# Fitting a helical minibinder to a Salinivibrio solute-binding protein

A surface that mixes greasy side chains with charged ones poses an awkward problem. A partner can gain by shielding hydrocarbon from water, but every polar group it covers loses water too and needs a replacement hydrogen bond or a countercharge. The site studied here, on a Salinivibrio protein containing a family 3 solute-binding domain, was of this kind, with leucines and aromatic rings scattered among arginines and glutamates.

Target sequence: MRLTSFKRLSFVFAFCLATIPAQGAMKIVTAVNDAWPPYVTRDTAKPGFSVEVVTAALSTQGYDTKFLLFPWARGLYEVRNGRIDLITTTWYTDARSEFLLYSDPYFATNIDIMMRKDTAFNFTGPDSLTGKRVASVLEYGYEPWFLDADYFQRVETTSLRSSLQMLAAKRVDLAVGNRFVMQHELEPLNLDADDFHFSPTPMIKQHIHVTAGKANPKAQEYIQAFNRGLEIIKRNGTFDDLKQKYGLLLPDDVAAE

The starting binder had 63 residues, arranged as two helices joined by a loop.

Starting sequence: SYEEELEKLNEEFNKKFEKAAEEFLKKNGKNSEKKFEEFLDEFEKKNEDDWKEFLELLKLLLQ

Folding the sequences together gives this model.
């Protein structure tokens, strides 16, 4: 009888699997990010694309990820100093690469410019910002030309929600950030998406990475583990499943790149 | 659970941090980026006991 024989062989194989070495407990790594939906959410049941990519990739390498929401500047500081292991969702800058070790990129993102609907503005280069008041989140990875400029006013905020509130209150002319994140943040603020629009041209095309502080003695181990795990989840379909789960089957410009 | 306690403590710490950072931005204006690392160092020292409690809960979860 085929059923009886397979059940007994399966029991023997299951017993062999039960002898997994006592070192089978997963190593734990800590990870943080600010809320940045749909990449990082406040919903523990659907924690965000970035959180699930990082967790899945590291899981293939024997790590369990403990994720916590931190304000961006706090997360950057604690990871730089090696007290928290990883940031899940980091733009690259040369300045940050002095103290952060970067993974391979895992997703393309833009830095866009949002304005009120009655504002006529198109980004045509750094000089097009002349005389504008521009809300930007403190410690975000902006280019030196943006950070060091004196021909427009940067208005630092602690979060994208604060930037959007300043934009709606007419305290700034422009707000910079990822367009999908800024769009996701309008509804919780009771702001009508029809009252805003974006510059046709993004300010910067960027990618997101996982990062660890160079001061962390395990930084290279964690980053290499993520890179290996990312390759595995891209090949096994998990990465594509996560893109679909979060609605990140993106416009042609992401697909063309 | 340790996880629930950790999340509650993290939420309280994050609210405290955000309030302090907003007050710092108001006070320092255009000088904020130059002084922000000093602010972070002072905030961490001032809140060392809360930070120690947070790290202790993390250590328990890592075991």
């Amino acid at each position: 009888m085929r059923l009886t024989s397979f059940k007994r062989l399966s029991f023997v194989f299951a017993f062999c699997l039960a002898t997994i070495p006592a070192q089978g407990a997963m190593k734990i790594v800590t990870a943080v990010n600010d809320a940045w939906p749909p990449y990082v959410t406040r919903d523990t049941a659907k924690p965000g694309f970035s959180v699930e990519v990082v967790t899945a990739a590291l899981s293939t390498q024997g790590y369990d990820t403990k994720f916590l929401l931190f304000p961006w500047a706090r997360g950057l500081y604690e990871v730089r100093n090696g007290r928290i292991d990883l940031i899940t969702t980091t733009w690259y800058t040369d300045a940050r690469s002095e103290f952060l070790l970067y993974s391979d990129p895992y997703f393309a993102t833009n830095i866009d410019i949002m304005m009120r609907k009655d504002t006529a503005f198109n980004f045509t280069g750094p000089d097009s910002l002349t005389g504008k008041r521009v809300a930007s989140v403190l410690e975000y990875g902006y280019e030196p030309w943006f950070l060091d400029a004196d021909y427009f006013q940067r208005v630092e905020t602690t979060s994208l929600r604060s930037s959007l509130q300043m934009l709606a209150a007419k305290r700034v002319d422009l707000a910079v950030g990822n367009r999908f994140v800024m769009q996701h943040e309008l509804e919780p603020l009771n702001l009508d998406a029809d009252d805003f629009h974006f510059s046709p041209t993004p300010m910067i095309k960027q990618h997101i990475h996982v990062t660890a502080g160079k001061a962390n003695p395990k930084a290279q181990e964690y980053i290499q583990a993520f890179n290996r795990g990312l390759e595995i989840i891209k090949r096994n379909g998990t990465f594509d499943d996560l893109k679909q789960k979060y609605g990140l089957l993106l416009p042609d410009d992401v697909a063309a790149e | 659970s340790y996880e629930e306690e950790l999340e509650k403590l993290n939420e309280e710490f994050n609210k405290k941090f955000e309030k302090a950072a907003e007050e710092f931005l108001k006070k320092n204006g255009k000088n904020s980026e130059k002084k922000f690392e000093e602010f972070l160092d002072e905030f961490e020292k001032k809140n060392e006991d809360d930070w120690k409690e947070f790290l202790e809960l993390l250590k328990l979860l890592l075991q």

All structures and binding effects described here were predicted by computer, and none was measured in a laboratory. At each step, a script applied one or more swaps to the best design so far, which then served as the reference.

## Step 1: N10Y

Binder Asn10, in the first helix, hydrogen-bonded to the target's Leu69 backbone and Arg74 while resting against Phe70. As I read the prediction, N10Y was a large loss for binding. The variant could not be placed reliably on the target, so its contacts were unknown. A bulky ring probably could not reproduce the small amide's hydrogen bonds.

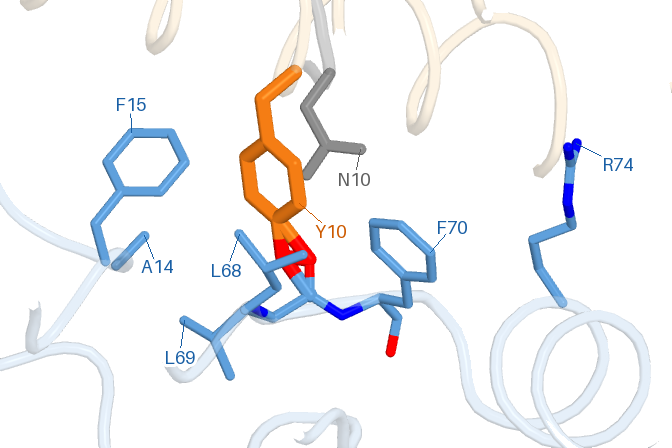
N10Y, with the old side chain in gray, the new one in orange and target residues, including Leu69, Phe70 and Arg74, in blue. The close-ups each come from a single predicted structure, whose polar contacts are dashed; the text follows the consensus of the predictions, so the two can differ.

## Step 2: L25K

Binder Leu25, late in the first helix, lay against the target's strand residues Glu156 and Thr157. Taken on its own, L25K appeared to disfavor binding in the model. Lysine found no lasting partner, and the salt bridge from binder Glu33 to target Arg154 disappeared. Despite the nearby glutamate, this spot seemed to prefer nonpolar contact to a positive charge.

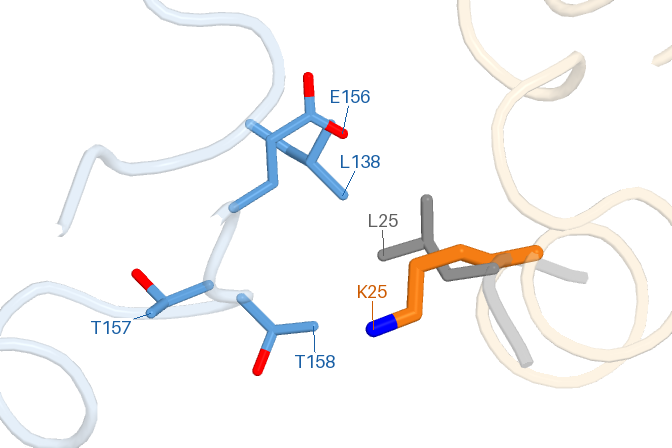
L25K beside target Leu138, Glu156, Thr157 and Thr158.

## Step 3: L25F+E44R+L61M

Binder Leu25 touched target Glu156 and Thr157. In the second helix, Glu44 hydrogen-bonded to target Tyr77 and paired with Arg83, close to Glu78, while binder Leu61 grazed target Lys66. All told, the L25F+E44R+L61M variant was predicted to bind more weakly.

The binder shifted its position. Its Met61 settled against target Lys66, but its Phe25 held no consistent contact, and its Arg44 lay against target Tyr77 and the like-charged Arg83. Lost packing and repulsion were both plausible causes, though neither could be singled out.

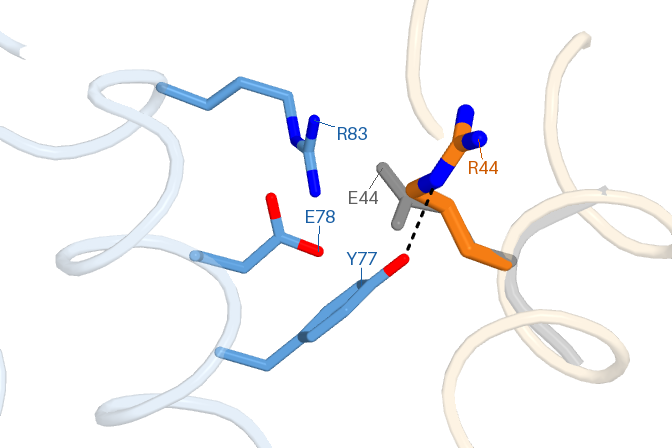
E44R near target Tyr77, Glu78 and Arg83, with the old binder overlaid on the new pose.

## Step 4: E3R+L25R+E33D

Binder Glu3 brushed target Lys66, and binder Leu25 met target Glu156 and Thr157. Glu33, early in the binder's second helix, formed a salt bridge with target Arg154 near Glu156. Given E3R+L25R+E33D, the binder was expected to bind far worse. No dependable arrangement of the complex emerged, and the damage could not be apportioned among the swaps.

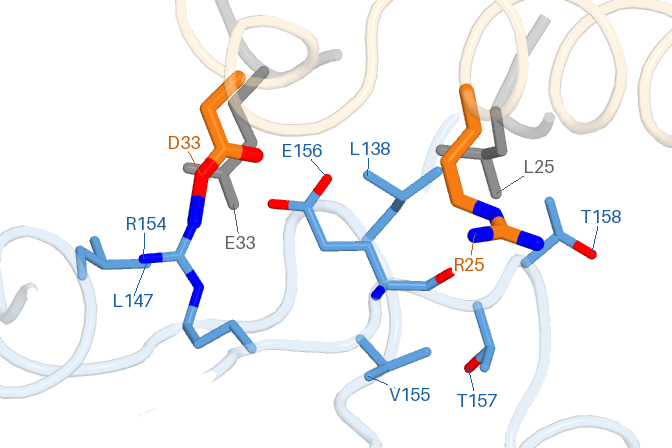
E33D and L25R near target Leu138, Arg154, Glu156 and Thr157.

## Step 5: E22D

Binder Glu22, in the first helix, leaned on target Thr158 and hydrogen-bonded to it. Predicted affinity following E22D, relative to the best design so far, was about maintained. Aspartate gave up the packing but kept the hydrogen bond, suggesting that the extra methylene group mattered little. The swap was not carried forward.

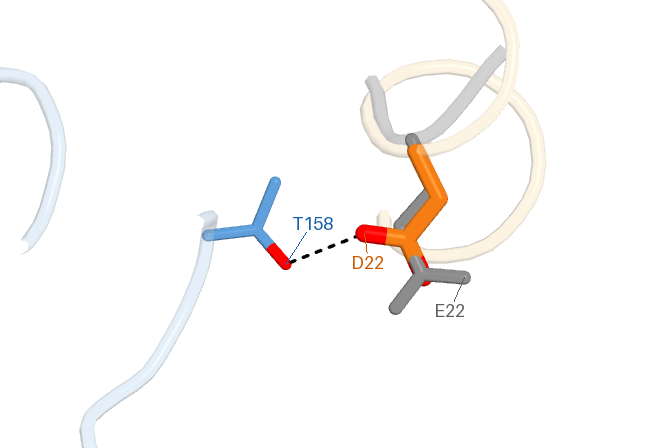
E22D next to target Thr158.

## Step 6: N10A

This swap removed the amide through which binder Asn10 engaged target Arg74 and the backbone of Leu69. To my eye, N10A was a large predicted loss for binding. The model offered no trustworthy placement of the binder. Since small alanine and large tyrosine both fared badly, the missing hydrogen bonds were a likelier explanation than crowding alone.

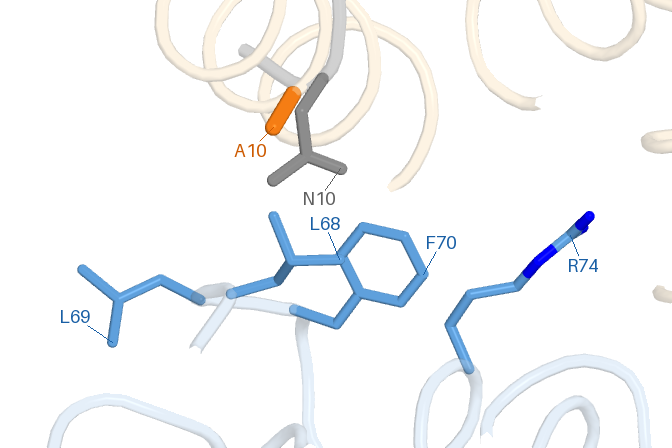
N10A among target Leu68, Leu69, Phe70 and Arg74.

## Step 7: L25Y

Tyrosine replaced binder Leu25, which rested on target Glu156 and Thr157. By itself, L25Y appeared to weaken predicted binding. The ring touched target Leu138 instead of the strand, suggesting that leucine's compact, branched shape fitted better. The starting sequence remained the best design so far.

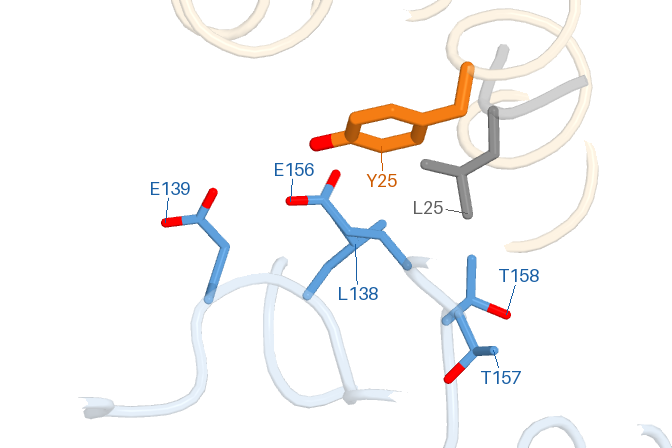
L25Y with target Leu138, Glu139, Glu156 and Thr157.

## Step 8: F13L+E37F+L40G

Binder Phe13, in the first helix, lay along target Arg74. In the second, Glu37 formed a salt bridge with target Arg80, and binder Leu40 pressed against target Tyr77. All told, the F13L+E37F+L40G variant was computed to bind more strongly, and it became the best design so far.

Leu13 preserved the contact with target Arg74. The new Phe37 nestled against target Tyr77, Arg80 and Phe99, while binder Gly40 scarcely reached the tyrosine. Binder Glu33 lost its salt bridge to target Arg154. Aromatic packing may have outweighed the lost ion pairs, but this step alone could not assign credit.

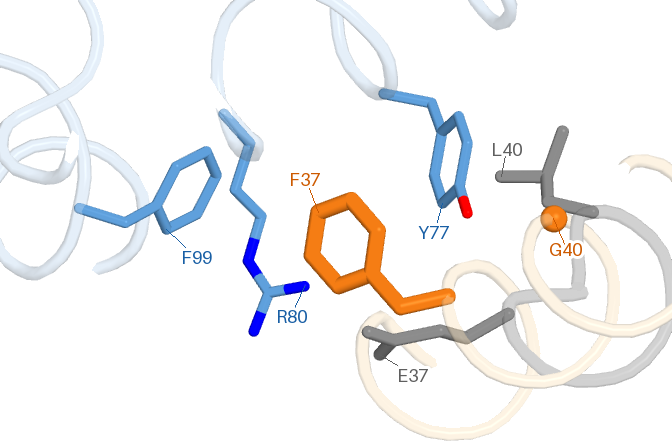
E37F and L40G facing target Tyr77, Arg80 and Phe99.

## Step 9: L25R

In the updated design, binder Leu25 touched target Leu138 as well as Glu156 and Thr157. With L25R, the binder was predicted to bind worse. Arginine made no stable contact, and packing was lost between binder Glu22 and target Thr158 and between binder Phe36 and target Glu139. Like lysine, the long charged chain probably preferred water to this patch.

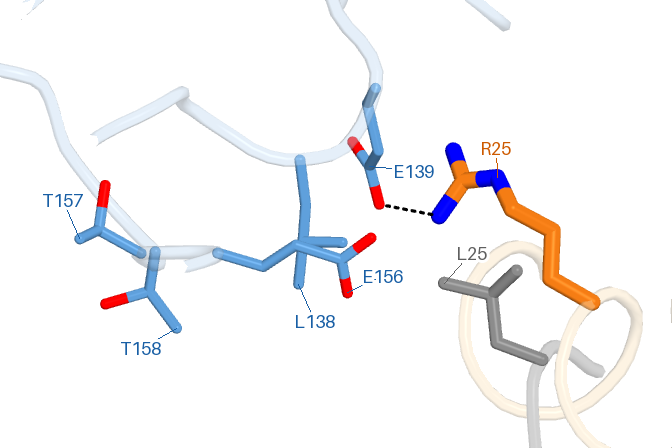
L25R near target Leu138, Glu139, Glu156, Thr157 and Thr158.

## Step 10: E44D

Binder Glu44 held a hydrogen bond to target Tyr77 and a salt bridge to Arg83. Modelled affinity following E44D decreased relative to the best design so far. Aspartate retained the salt bridge but lost the hydrogen bond and sat near the target's negative Glu78. Some first-helix packing also disappeared. The shorter chain seemed to hold its charge in a less suitable place.

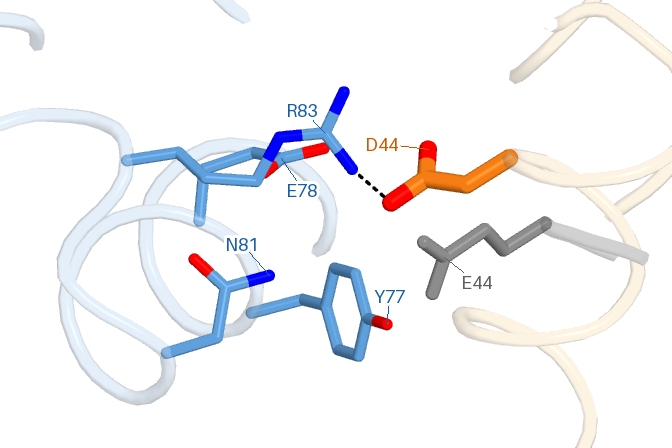
E44D beside target Tyr77, Glu78, Asn81 and Arg83.

## Step 11: F37E

Binder Phe37, lodged against target Tyr77, Arg80 and Phe99, was returned to glutamate. The way I see it, F37E was a predicted loss for binding. The salt bridge to target Arg80 came back as the aromatic contacts vanished. This reversal isolated one swap from step 8: with binder Leu13 and Gly40 present, the ring was preferred, probably because burying nonpolar surface paid more than an exposed ion pair.

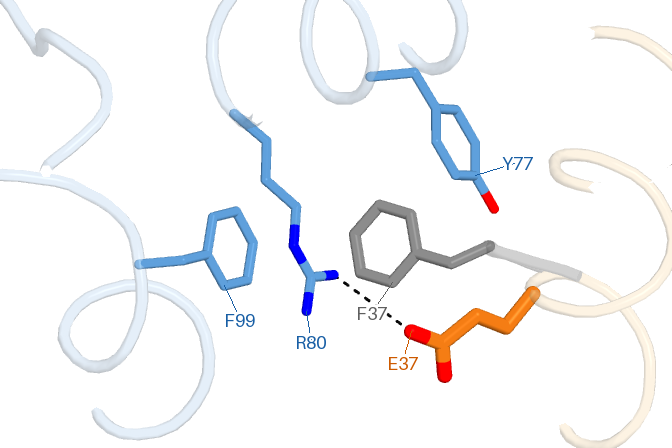
F37E with target Tyr77, Arg80 and Phe99.

## Step 12: E44K

This swap reversed the charge of binder Glu44, the partner of target Tyr77 and Arg83. Taken on its own, E44K appeared roughly binding-neutral in the prediction and was not kept. Lysine lost both the hydrogen bond and the salt bridge but lay against target Arg83, which binder Trp51 stopped touching. Set beside the aspartate result, this suggested that reach mattered more here than the sign of the charge.

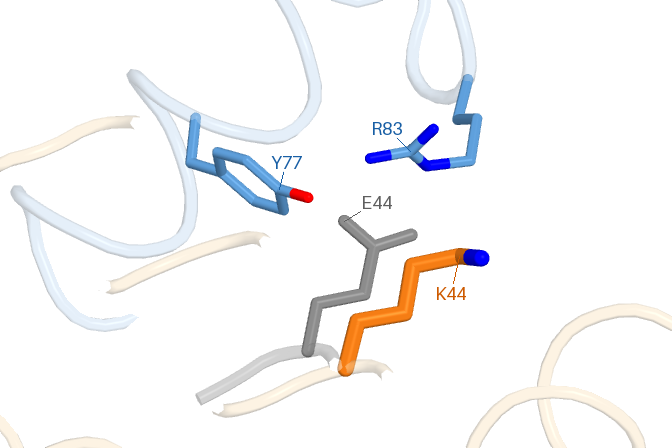
E44K alongside target Tyr77 and Arg83.

## Step 13: E33R+F36W+E44S

Binder Glu33 only skimmed target Ala95 and Phe99, binder Phe36 covered target Ala73 and Glu139, and binder Glu44 linked target Tyr77 and Arg83. Overall, the E33R+F36W+E44S variant was predicted to bind more weakly.

Arg33 touched target Leu147 and formed a salt bridge with Asp148. Binder Trp36 added contact with target Leu138, and binder Ser44 hydrogen-bonded to target Arg83. These favorable-looking contacts did not explain the decline. Shortening position 44 may have contributed, but that swap was not tested separately.

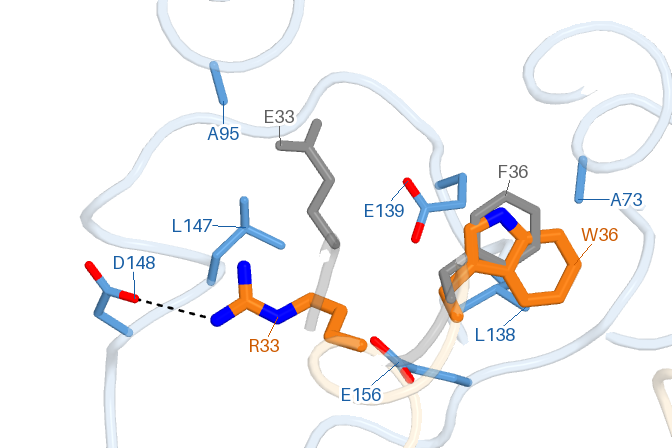
F36W and E33R amid target Ala73, Leu138, Glu139, Leu147 and Asp148.

## Step 14: K30L+D41E+L62N

Lys30, in the binder's loop, lightly touched target Asp148, Ala149 and Arg154. Binder Asp41 hydrogen-bonded to target Tyr77, and binder Leu62, near the chain's end, sat against target Ile28, Thr30 and Lys66. Given K30L+D41E+L62N, the binder was expected to bind much worse.

Leu30 had no persistent partner, Glu41 touched target Tyr77 without the hydrogen bond, and binder Asn62 retained only target Ile28. Binder Glu22 and Leu25 also lost packing. The broken hydrogen bond and the reduced nonpolar contact at the helix end could each have played a part.

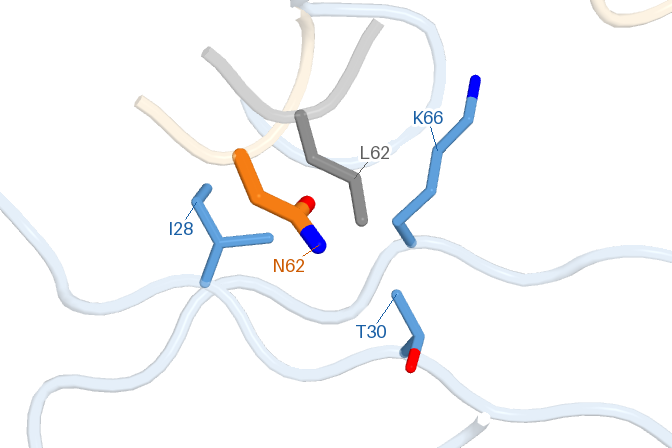
L62N against target Ile28, Thr30 and Lys66.

## Step 15: F17V

Binder Phe17, midway along the first helix, spanned the target's helical residues Ala73 and Arg74. Computed affinity following F17V fell sharply relative to the best design so far. Valine still reached target Arg74 but not Ala73, and binder Trp51 parted from target Arg83. The smaller side chain probably left a gap in the interface, and valine's poor fit to helices may have added to the cost.

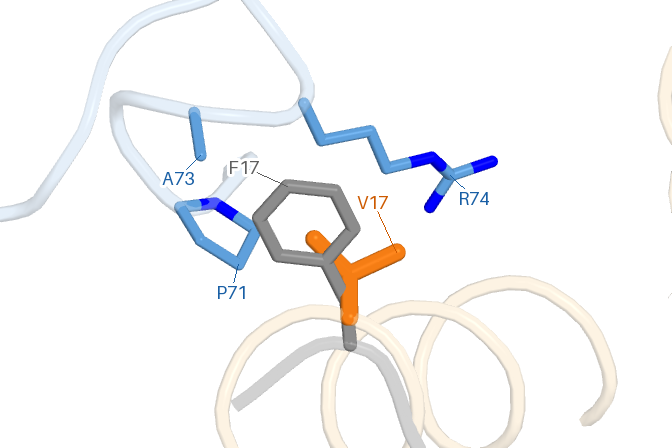
F17V near target Pro71, Ala73 and Arg74.

## Step 16: E33D

Binder Glu33 had only glancing contact with target Ala95 and Phe99. As I see it, E33D was a predicted gain for binding, and the variant became the best design so far. Aspartate lay near the like-charged target Glu139, a contact that did not account for the improvement. The same swap had been part of the large loss in step 4, in a different background, so a group's result was a poor guide to one member.

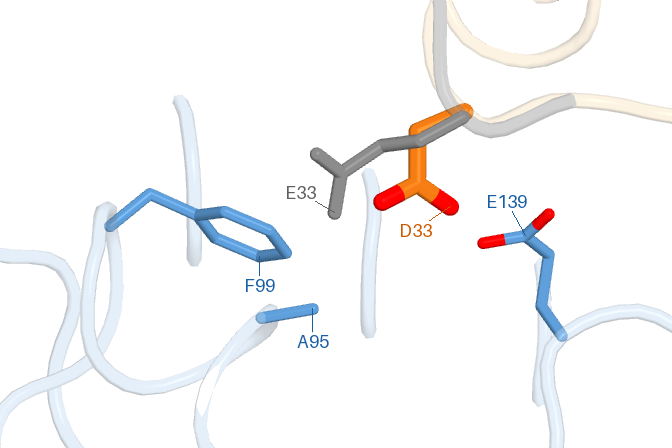
E33D with target Ala95, Phe99 and Glu139.

## Step 17: W51H

Binder Trp51, in the second helix, rested against target Glu78 and Arg83. Taken on its own, W51H appeared to favor binding in the model, and it was kept. Histidine stayed in contact with both residues and added a hydrogen bond to target Glu78. A smaller, more polar ring plausibly suited this charged patch better.

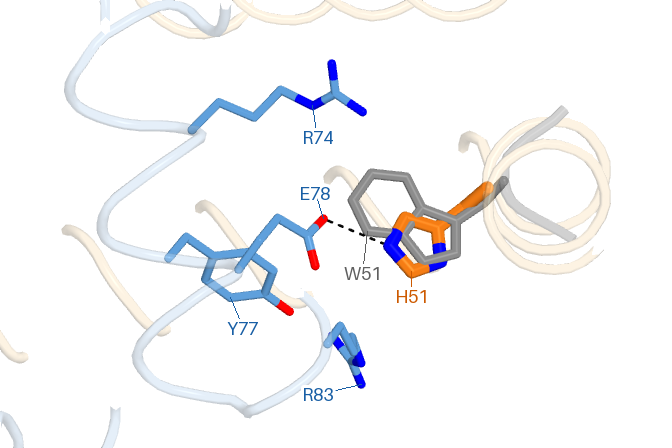
W51H beside target Arg74, Tyr77, Glu78 and Arg83.

## The resulting design: F13L+E33D+E37F+L40G+W51H

The best design overall combined the swaps from steps 8, 16 and 17. It was predicted to bind far better than the starting design, and its interface was modelled with confidence.

Final sequence: SYEEELEKLNEELNKKFEKAAEEFLKKNGKNSDKKFFEFGDEFEKKNEDDHKEFLELLKLLLQ

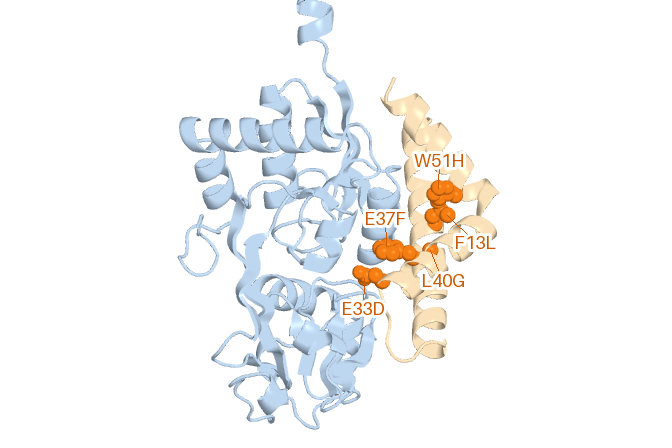
The whole final complex, with the target in pale blue, the binder in pale orange and the side chains that differ from the start as orange spheres.

## What the predictions favored

On the binder's first helix, the predictions favored a small amide at position 10, where Asn10 joined the untested Asn14 in hydrogen-bonding to the target's Leu69 backbone and Arg74. They also favored a broad ring at position 17, over target Ala73 and Arg74, and leucine at position 25, against target Leu138, Glu156 and Thr157. Binder position 22 accepted either acidic residue.

On the second helix, they favored phenylalanine at position 37, against target Tyr77, Arg80 and Phe99, and a hydrogen-bonding ring at position 51, beside target Glu78. Binder position 44 tolerated either glutamate or lysine, while position 33 preferred aspartate for reasons the contacts left open. Binder Asp41 and Leu62 looked worth preserving, although they were changed only in a group, as were positions 13 and 40.

The changes to avoid in the binder, by these predictions, were removing the amide at 10, shrinking the ring at 17, placing a positive charge or an aromatic ring at 25, shortening the acid at 44 and trading the aromatic packing at 37 for a salt bridge.